A surface that mixes carboxylates with exposed hydrocarbon poses a double problem: a partner must cover the nonpolar side chains without burying the neighbouring charges unpaired. Such was the largely helical site on the serine/threonine-protein kinase RsbW from Bacillaceae, approached here with an 80-residue minibinder. Binding was never measured, and all structures and effects described came from computational prediction.

Target sequence: MYEMKIQCEATDEAIDFCDLLAEQIARFFSVHDRDMFVLSVHEAVINSVAAIRQSGEETEKNTFVLSLRITEEDVTVTVTDEGSGIPIKQIERMREKSLEDMLLAESGRGLLLIKETMDDIWFERRENGKCAIAMKMRRGRNG

Starting binder: MKLTPREKRKLHNQLMYLIVLAKIIAKEKGFSDKEIEEIIEEFKPAKHAVFDSDLSDEELLKKVEELKKEIKEMMEEIKQ

The predicted pose of the binder on its target:
Amino acid sequence: MYEMKIQCEATDEAIDFCDLLAEQIARFFSVHDRDMFVLSVHEAVINSVAAIRQSGEETEKNTFVLSLRITEEDVTVTVTDEGSGIPIKQIERMREKSLEDMLLAESGRGLLLIKETMDDIWFERRENGKCAIAMKMRRGRNG
Amino acid sequence: MKLTPREKRKLHNQLMYLIVLAKIIAKEKGFSDKEIEEIIEEFKPAKHAVFDSDLSDEELLKKVEELKKEIKEMMEEIKQ
Repeated sequence: MYEMKIQCEATDEAIDFCDLLAEQIARFFSVHDRDMFVLSVHEAVINSVAAIRQSGEETEKNTFVLSLRITEEDVTVTVTDEGSGIPIKQIERMREKSLEDMLLAESGRGLLLIKETMDDIWFERRENGKCAIAMKMRRGRNG
Repeated sequence: MKLTPREKRKLHNQLMYLIVLAKIIAKEKGFSDKEIEEIIEEFKPAKHAVFDSDLSDEELLKKVEELKKEIKEMMEEIKQ
């Protein structure tokens, strides 16, 4: 069993690092669908970065934490932020999106995508009233 | 013309978004899990071939646009 937590400033460099890390995790631990895993993690990270940038404009106190937990059966990824989290309105927009809205919008579609690509998605309520997003994918023949 | 690694990842993600949209449409139209898997397995290897090759950035952009068109055509067929 492996556990990892990485606290990052909400920067483009951090997004790139999380992408490369997700690729290596997906490959080494043989997640069921590497492309879907990497895409889902990317979407969760950019959602957190976008929320931080909209709420604060400055990354001084606004960071996110990428948490990974790898078992024999699955890999769980959680993205939390210390500044804003995922606003309830973004969760509600995910439930209401039509196909046409998804094709036209670049923001918000990531949560729907995660729902359709990961084995499970859920939200963990934080003390500040905001939600951290958690997602899970089974491992291949090892999981 | 020169593409940065970040720009290449964006192109890759655009293709993955379309593949996932095709999956969603097929589920709404009542396709079986096996039929949906066949749709995904048609496009993902083609995507890997584009991004794992030694294409020039111009050739990469052309191949990405061709594959986007193919996926969009599949989505229209599924809607019928």

Initially, the binder's first helix ran from the target's D16, past M36 and L39, to L113 and E116, while its second helix contacted the target's D33 and D35. Each step introduced mutations into the best design so far, called the template, and was judged against it.

## Step 1: positions 6 and 16

Mutating R to K at position 6 and M to W at position 16 weakened predicted binding. In the binder's first helix, R6 had formed a salt bridge with the target's D16, and M16 had rested against the target's D35, M36 and L39. The variant could not be placed reliably. Since lysine kept the charge, the bulky indole was the likelier culprit, but the mutations were not separated.

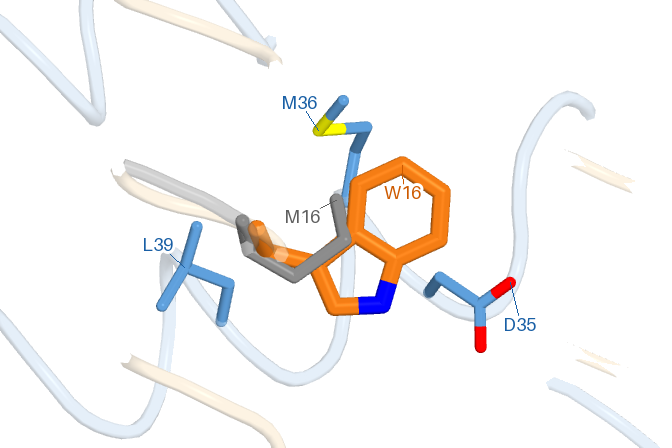
M to W at position 16 beside the target's D35, M36 and L39, with the old side chain gray, the new one orange and target residues blue. Throughout, dashed lines are the polar contacts of just the one model drawn; some don't hold up in repeat predictions, and the text doesn't count them.

## Step 2: positions 5 and 28

P to Y at position 5, with E to Q at position 28, gave a predicted gain. Neither original residue, at opposite ends of the first helix, had held a contact. Now Y5 lay against the target's L20 and Q28 against its L99, plausibly covering more nonpolar surface. The binder's H12 and K47 also bonded to the target's D35 and D33, respectively, replacing links from its H48 and K44. Credit could not be divided, and both mutations entered the template.

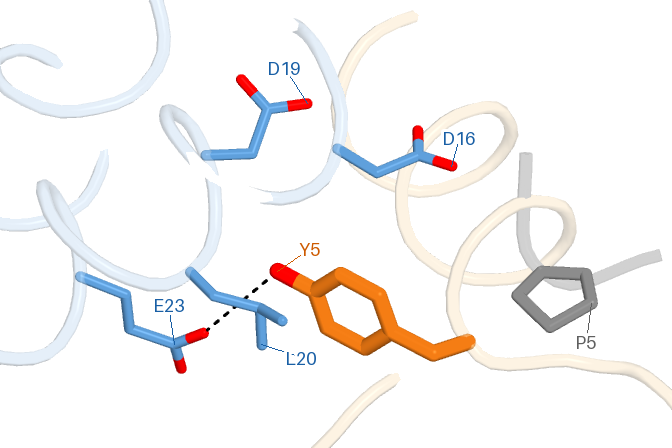
P to Y at position 5, with the target's D16, D19, L20 and E23.

## Step 3: position 23

Computed binding held level after K to R at position 23. The lysine had donated a hydrogen bond to the backbone of the target's E116, which the arginine only grazed. That bond was perhaps dispensable, or offset by a new salt bridge from the binder's R6 to the target's D12. The template kept lysine.

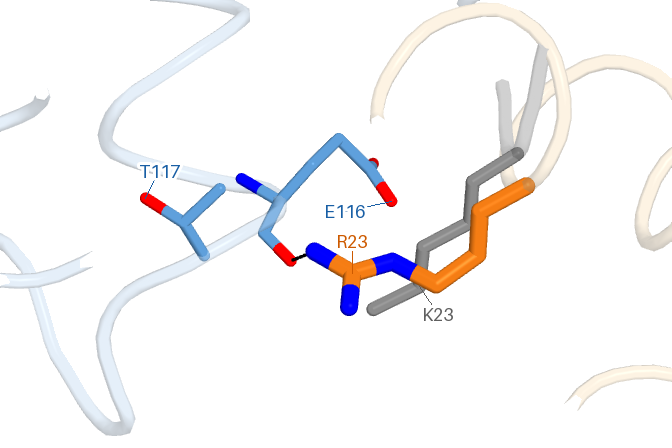
K to R at position 23, near the target's E116 and T117.

## Step 4: position 28

With Q to R at position 28, computed binding went down. The arginine retained contact with the target's L99 and added a salt bridge to its E116, but the binder shifted. Its H12, N13 and M16 lost the target's D35, L39 and M36, respectively, while its M16 and V20 found new neighbours. The added ion pair apparently did not repay this rearrangement.

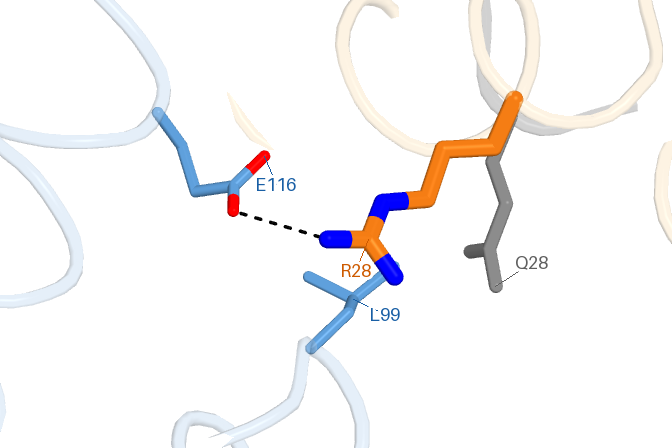
Q to R at position 28 near the target's L99 and E116, with the old binder laid onto the new pose.

## Step 5: positions 6 and 12

The combination of R to H at position 6 and H to E at position 12 left predicted binding essentially unchanged. Histidine replaced the salt bridge to the target's D16 with a hydrogen bond and also touched its D12. Glutamate at 12, unable to donate a hydrogen bond, lost the target's D35. A new salt bridge from the binder's R9 to the target's D19 may have compensated. Neither mutation was kept.

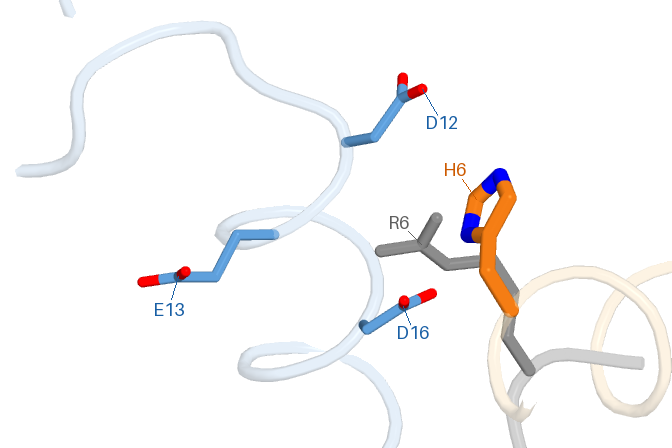
R to H at position 6, with the target's D12, E13 and D16.

## Step 6: positions 9 and 16

R to Y at position 9 and M to F at position 16 together produced a large predicted loss. In the template, R9 lay against the target's D19 and paired with its E23, while the binder's M16 met the target's D35 and M36. The variant had no dependable placement. Either the missing charge or a rigid ring in place of methionine could have been responsible.

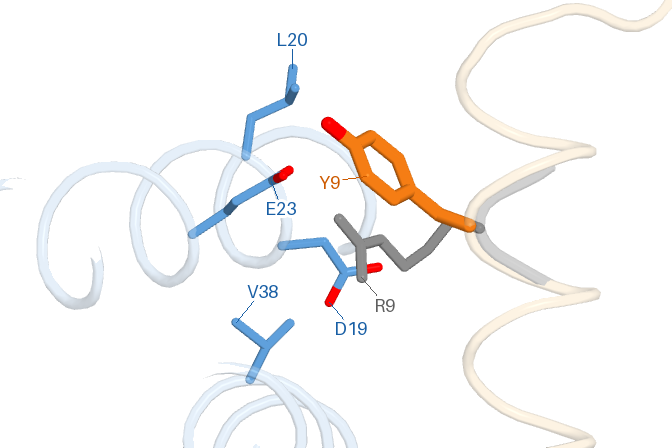
R to Y at position 9 near the target's D19, L20, E23 and V38, with the variant laid onto the earlier design's pose.

## Step 7: position 16

Predicted binding was weaker with M to S at position 16. Methionine had nestled against the target's D35 and M36, whereas serine only skimmed these and L39. The binder's K44 and H48 again took over the target's D33 and D35 from its K47 and H12. A short, polar side chain probably left this partly nonpolar patch underfilled.

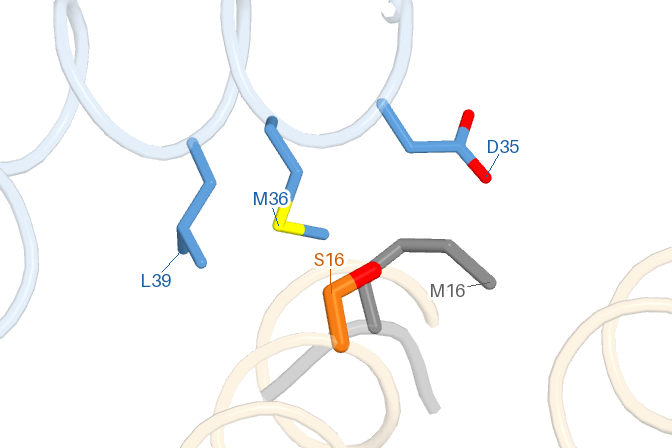
M to S at position 16, facing the target's D35, M36 and L39.

## Step 8: position 6

R to F at position 6 made no appreciable difference to computed binding. The salt bridge to the target's D16 disappeared, but the ring lay against that residue and the target's L20. Elsewhere, the binder's K23 gained a salt bridge to the target's E116, while its K47 lost those to D33 and D35. Charge at position 6 thus seemed negotiable, although arginine stayed in the template.

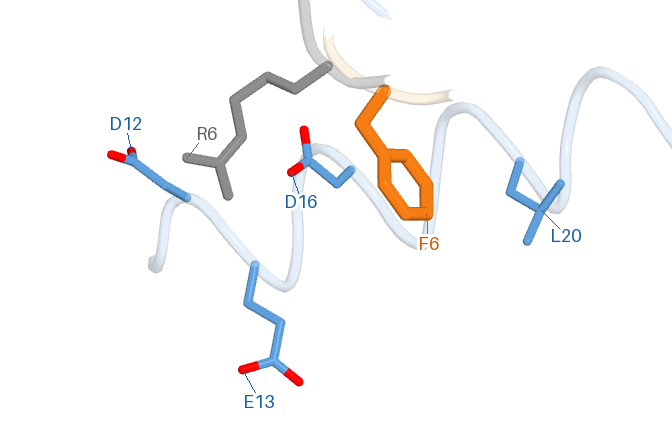
R to F at position 6, among the target's D12, E13, D16 and L20.

## Step 9: positions 5 and 16

Computed binding fell sharply with Y to I at position 5 and M to G at position 16. Isoleucine did not maintain the tyrosine's contact with the target's L20. Glycine gave up the target's D35 and M36, barely reaching L39, and may also have loosened the helix. The serine result suggested that position 16 contributed, but the shares were unresolved.

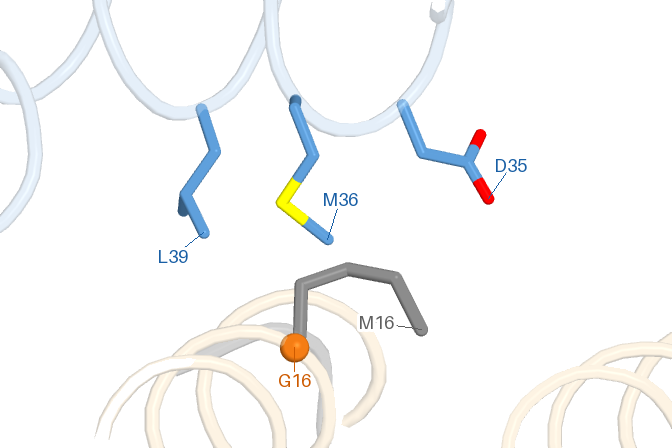
M to G at position 16, opposite the target's D35, M36 and L39.

## Step 10: positions 9 and 47

After R to A at position 9 and K to Q at position 47, predicted binding was much weaker. The binder's R9 had paired with the target's E23, and K47, in the second helix, with the target's D33 and D35. Neither replacement held a contact, although the binder's K44 and H48 stepped in at those aspartates. Removing positive charge opposite an acidic surface was a plausible cause, though neither mutation was tested alone.

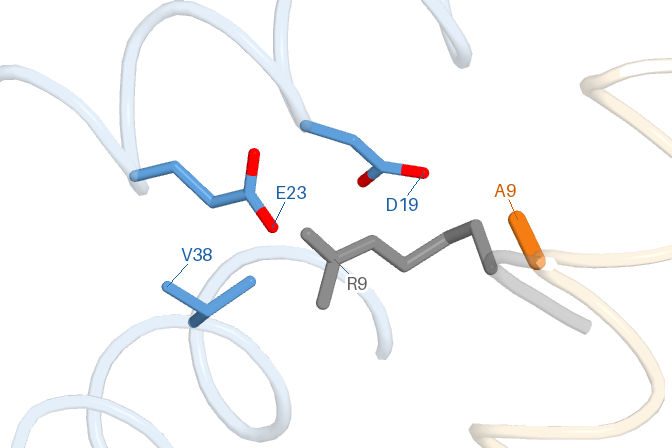
R to A at position 9, with the target's D19, E23 and V38.

## Step 11: position 13

A predicted loss followed N to S at position 13. The asparagine, midway along the first helix, had leaned on the target's L39, which serine scarcely reached. The binder's K47 also lost its salt bridge to the target's D35. Both side chains being polar, length was probably what mattered.

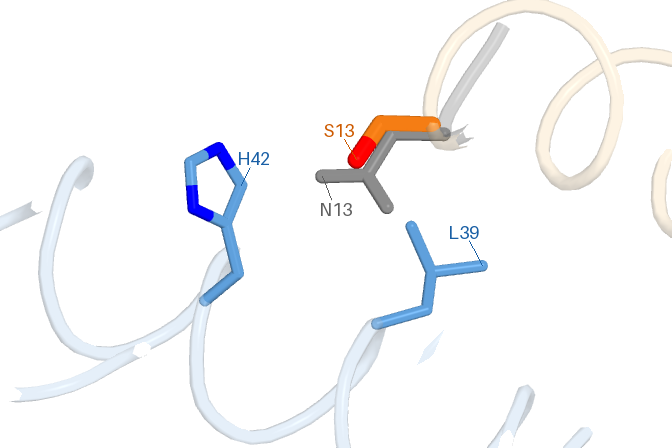
N to S at position 13, beside the target's L39 and H42.

## Step 12: position 21

L to D at position 21 brought a large predicted gain. The leucine, in the first helix, had touched the target's L103, whereas the aspartate had no lasting partner. The binder's Y17 lost the target's R109, but D52, in a distant binder loop, gained a salt bridge to the target's R27. Local contacts did not explain the gain; releasing L103 may have let the binder settle better elsewhere. This variant became the template.

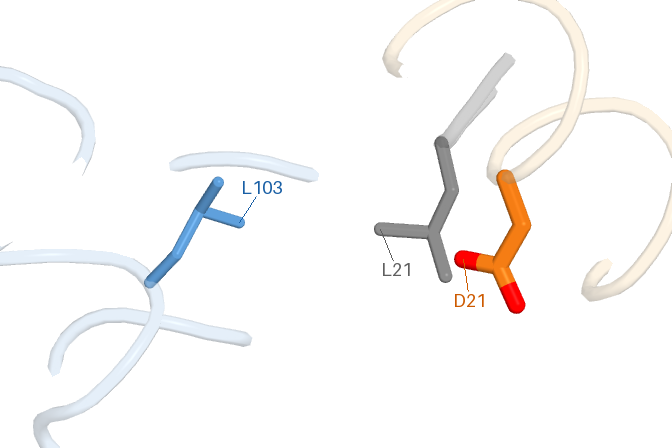
L to D at position 21, near the target's L103.

## Step 13: position 41

E to R at position 41 lowered computed binding. Neither side chain at this second-helix position engaged the target, and no other contact changed. The interface offered no explanation, though the charge reversal might have disturbed the binder's own electrostatics.

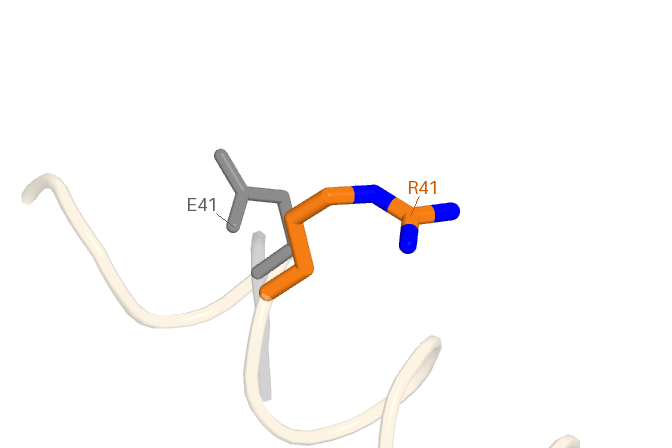
E to R at position 41, with no target residue close enough to be drawn.

## Step 14: position 5

For Y to S at position 5, the result was a predicted loss. In the current template, the tyrosine spread across the target's D16, D19 and L20 and hydrogen-bonded to the L20 backbone. Serine kept none of this, presumably because its hydroxyl lacked the ring's reach. The salt bridge between the binder's D52 and the target's R27 also vanished.

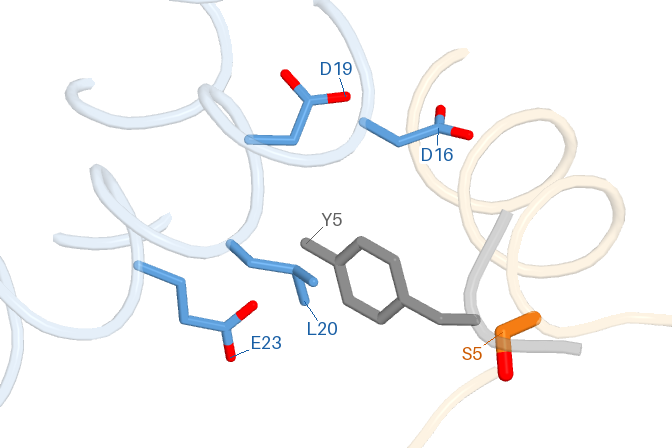
Y to S at position 5, with the target's D16, D19, L20 and E23.

## Step 15: position 24

Predicted binding was about the same with I to M at position 24. Late in the first helix, isoleucine had contacted the target's L112 and E116; methionine kept E116 and exchanged L112 for L99. Trading one leucine neighbour for another apparently cost little. Isoleucine was retained.

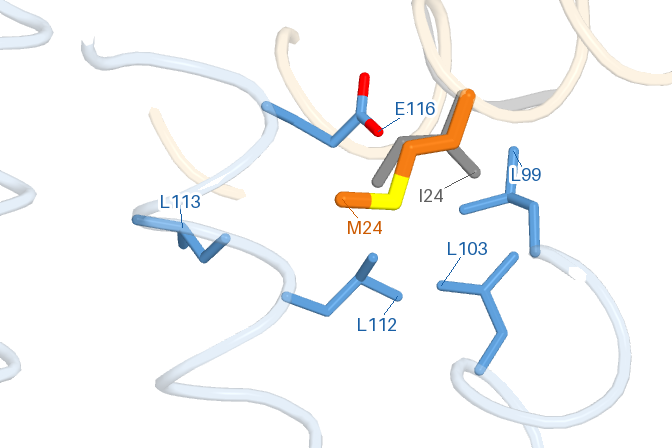
I to M at position 24, among the target's L99, L103, L112, L113 and E116.

## Step 16: position 5

Y to F at position 5 made predicted binding weaker. The ring still met the target's L20, but lost the backbone hydrogen bond and the contacts with D16 and D19. The binder's D52 again parted from the target's R27. As only a hydroxyl had been removed, that group probably helped to anchor the ring.

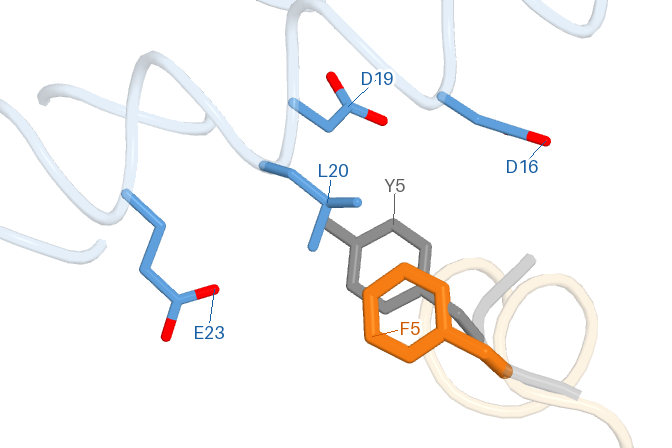
Y to F at position 5, beside the target's D16, D19, L20 and E23.

## Step 17: position 16

On its own, M to F at position 16 drove computed binding far down. Methionine had spanned the target's D35, M36 and L39, and phenylalanine missed L39. The binder's H12, K47 and D52 also lost their bonds to the target's D35, D33 and R27, respectively. A rigid ring seemed to fit poorly where a flexible chain could adapt, which might alone have accounted for step 6.

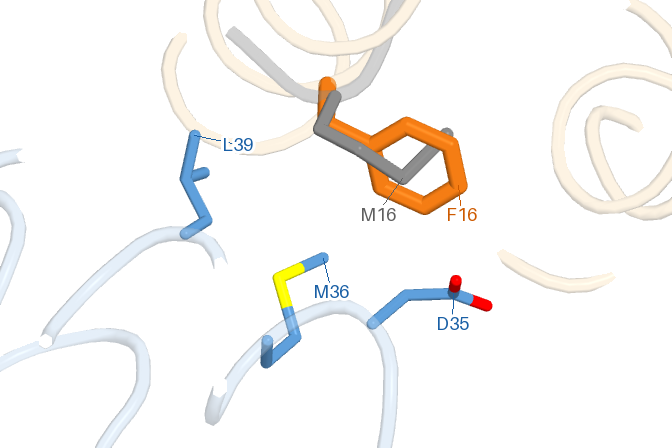
M to F at position 16, against the target's D35, M36 and L39.

## Step 18: position 5

Computed binding declined with Y to M at position 5. Methionine sustained none of the tyrosine's contacts with the target's D16, D19 and L20, and the link from the binder's D52 to the target's R27 was lost. Length and hydrophobicity apparently could not substitute for a ring bearing a hydrogen-bond donor.

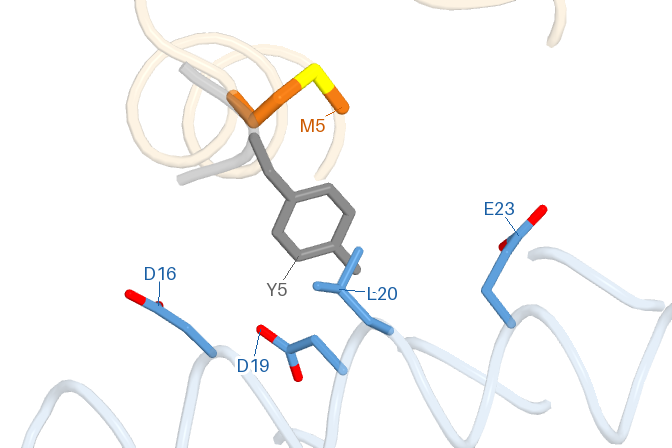
Y to M at position 5, near the target's D16, D19, L20 and E23.

## What the predictions favored

The best design was that of step 12, carrying P to Y at position 5, L to D at position 21 and E to Q at position 28. Its interface was modelled with confidence, and its predicted binding was far stronger than at the start.

Final binder: MKLTYREKRKLHNQLMYLIVDAKIIAKQKGFSDKEIEEIIEEFKPAKHAVFDSDLSDEELLKKVEELKKEIKEMMEEIKQ

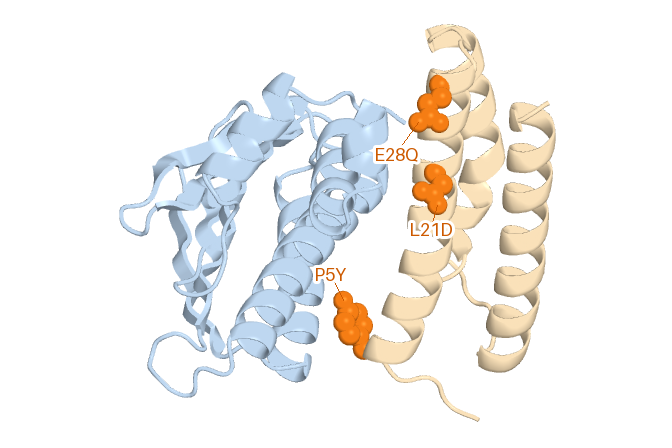
The final complex, with the target pale blue, the binder pale orange and side chains that differ from the start as orange spheres.

The predictions favored a first helix with tyrosine at position 5, supplying both a ring and a hydrogen bond at the target's L20, and flexible methionine at 16, against the target's D35, M36 and L39. Position 13 needed asparagine's reach to the target's L39, and position 21 did much better with aspartate than leucine. The binder's R9 and K47 faced target carboxylates and appeared worth keeping, although they were only changed in combination. Its D52 paired with the target's R27 and R34, while its Y17 and V20 covered the target's L113 and its K27 paired with E116; none of these was mutated. Positions 6, 23 and 24 tolerated the substitutions that were tried alone.

The changes to avoid, by the same predictions, were small or aromatic residues at 16, replacement of the tyrosine at 5, serine at 13, and arginine at 28 or 41. Acidic as the site was, added positive charge did not itself improve computed binding, and side chains of the right shape and reach appeared to matter more.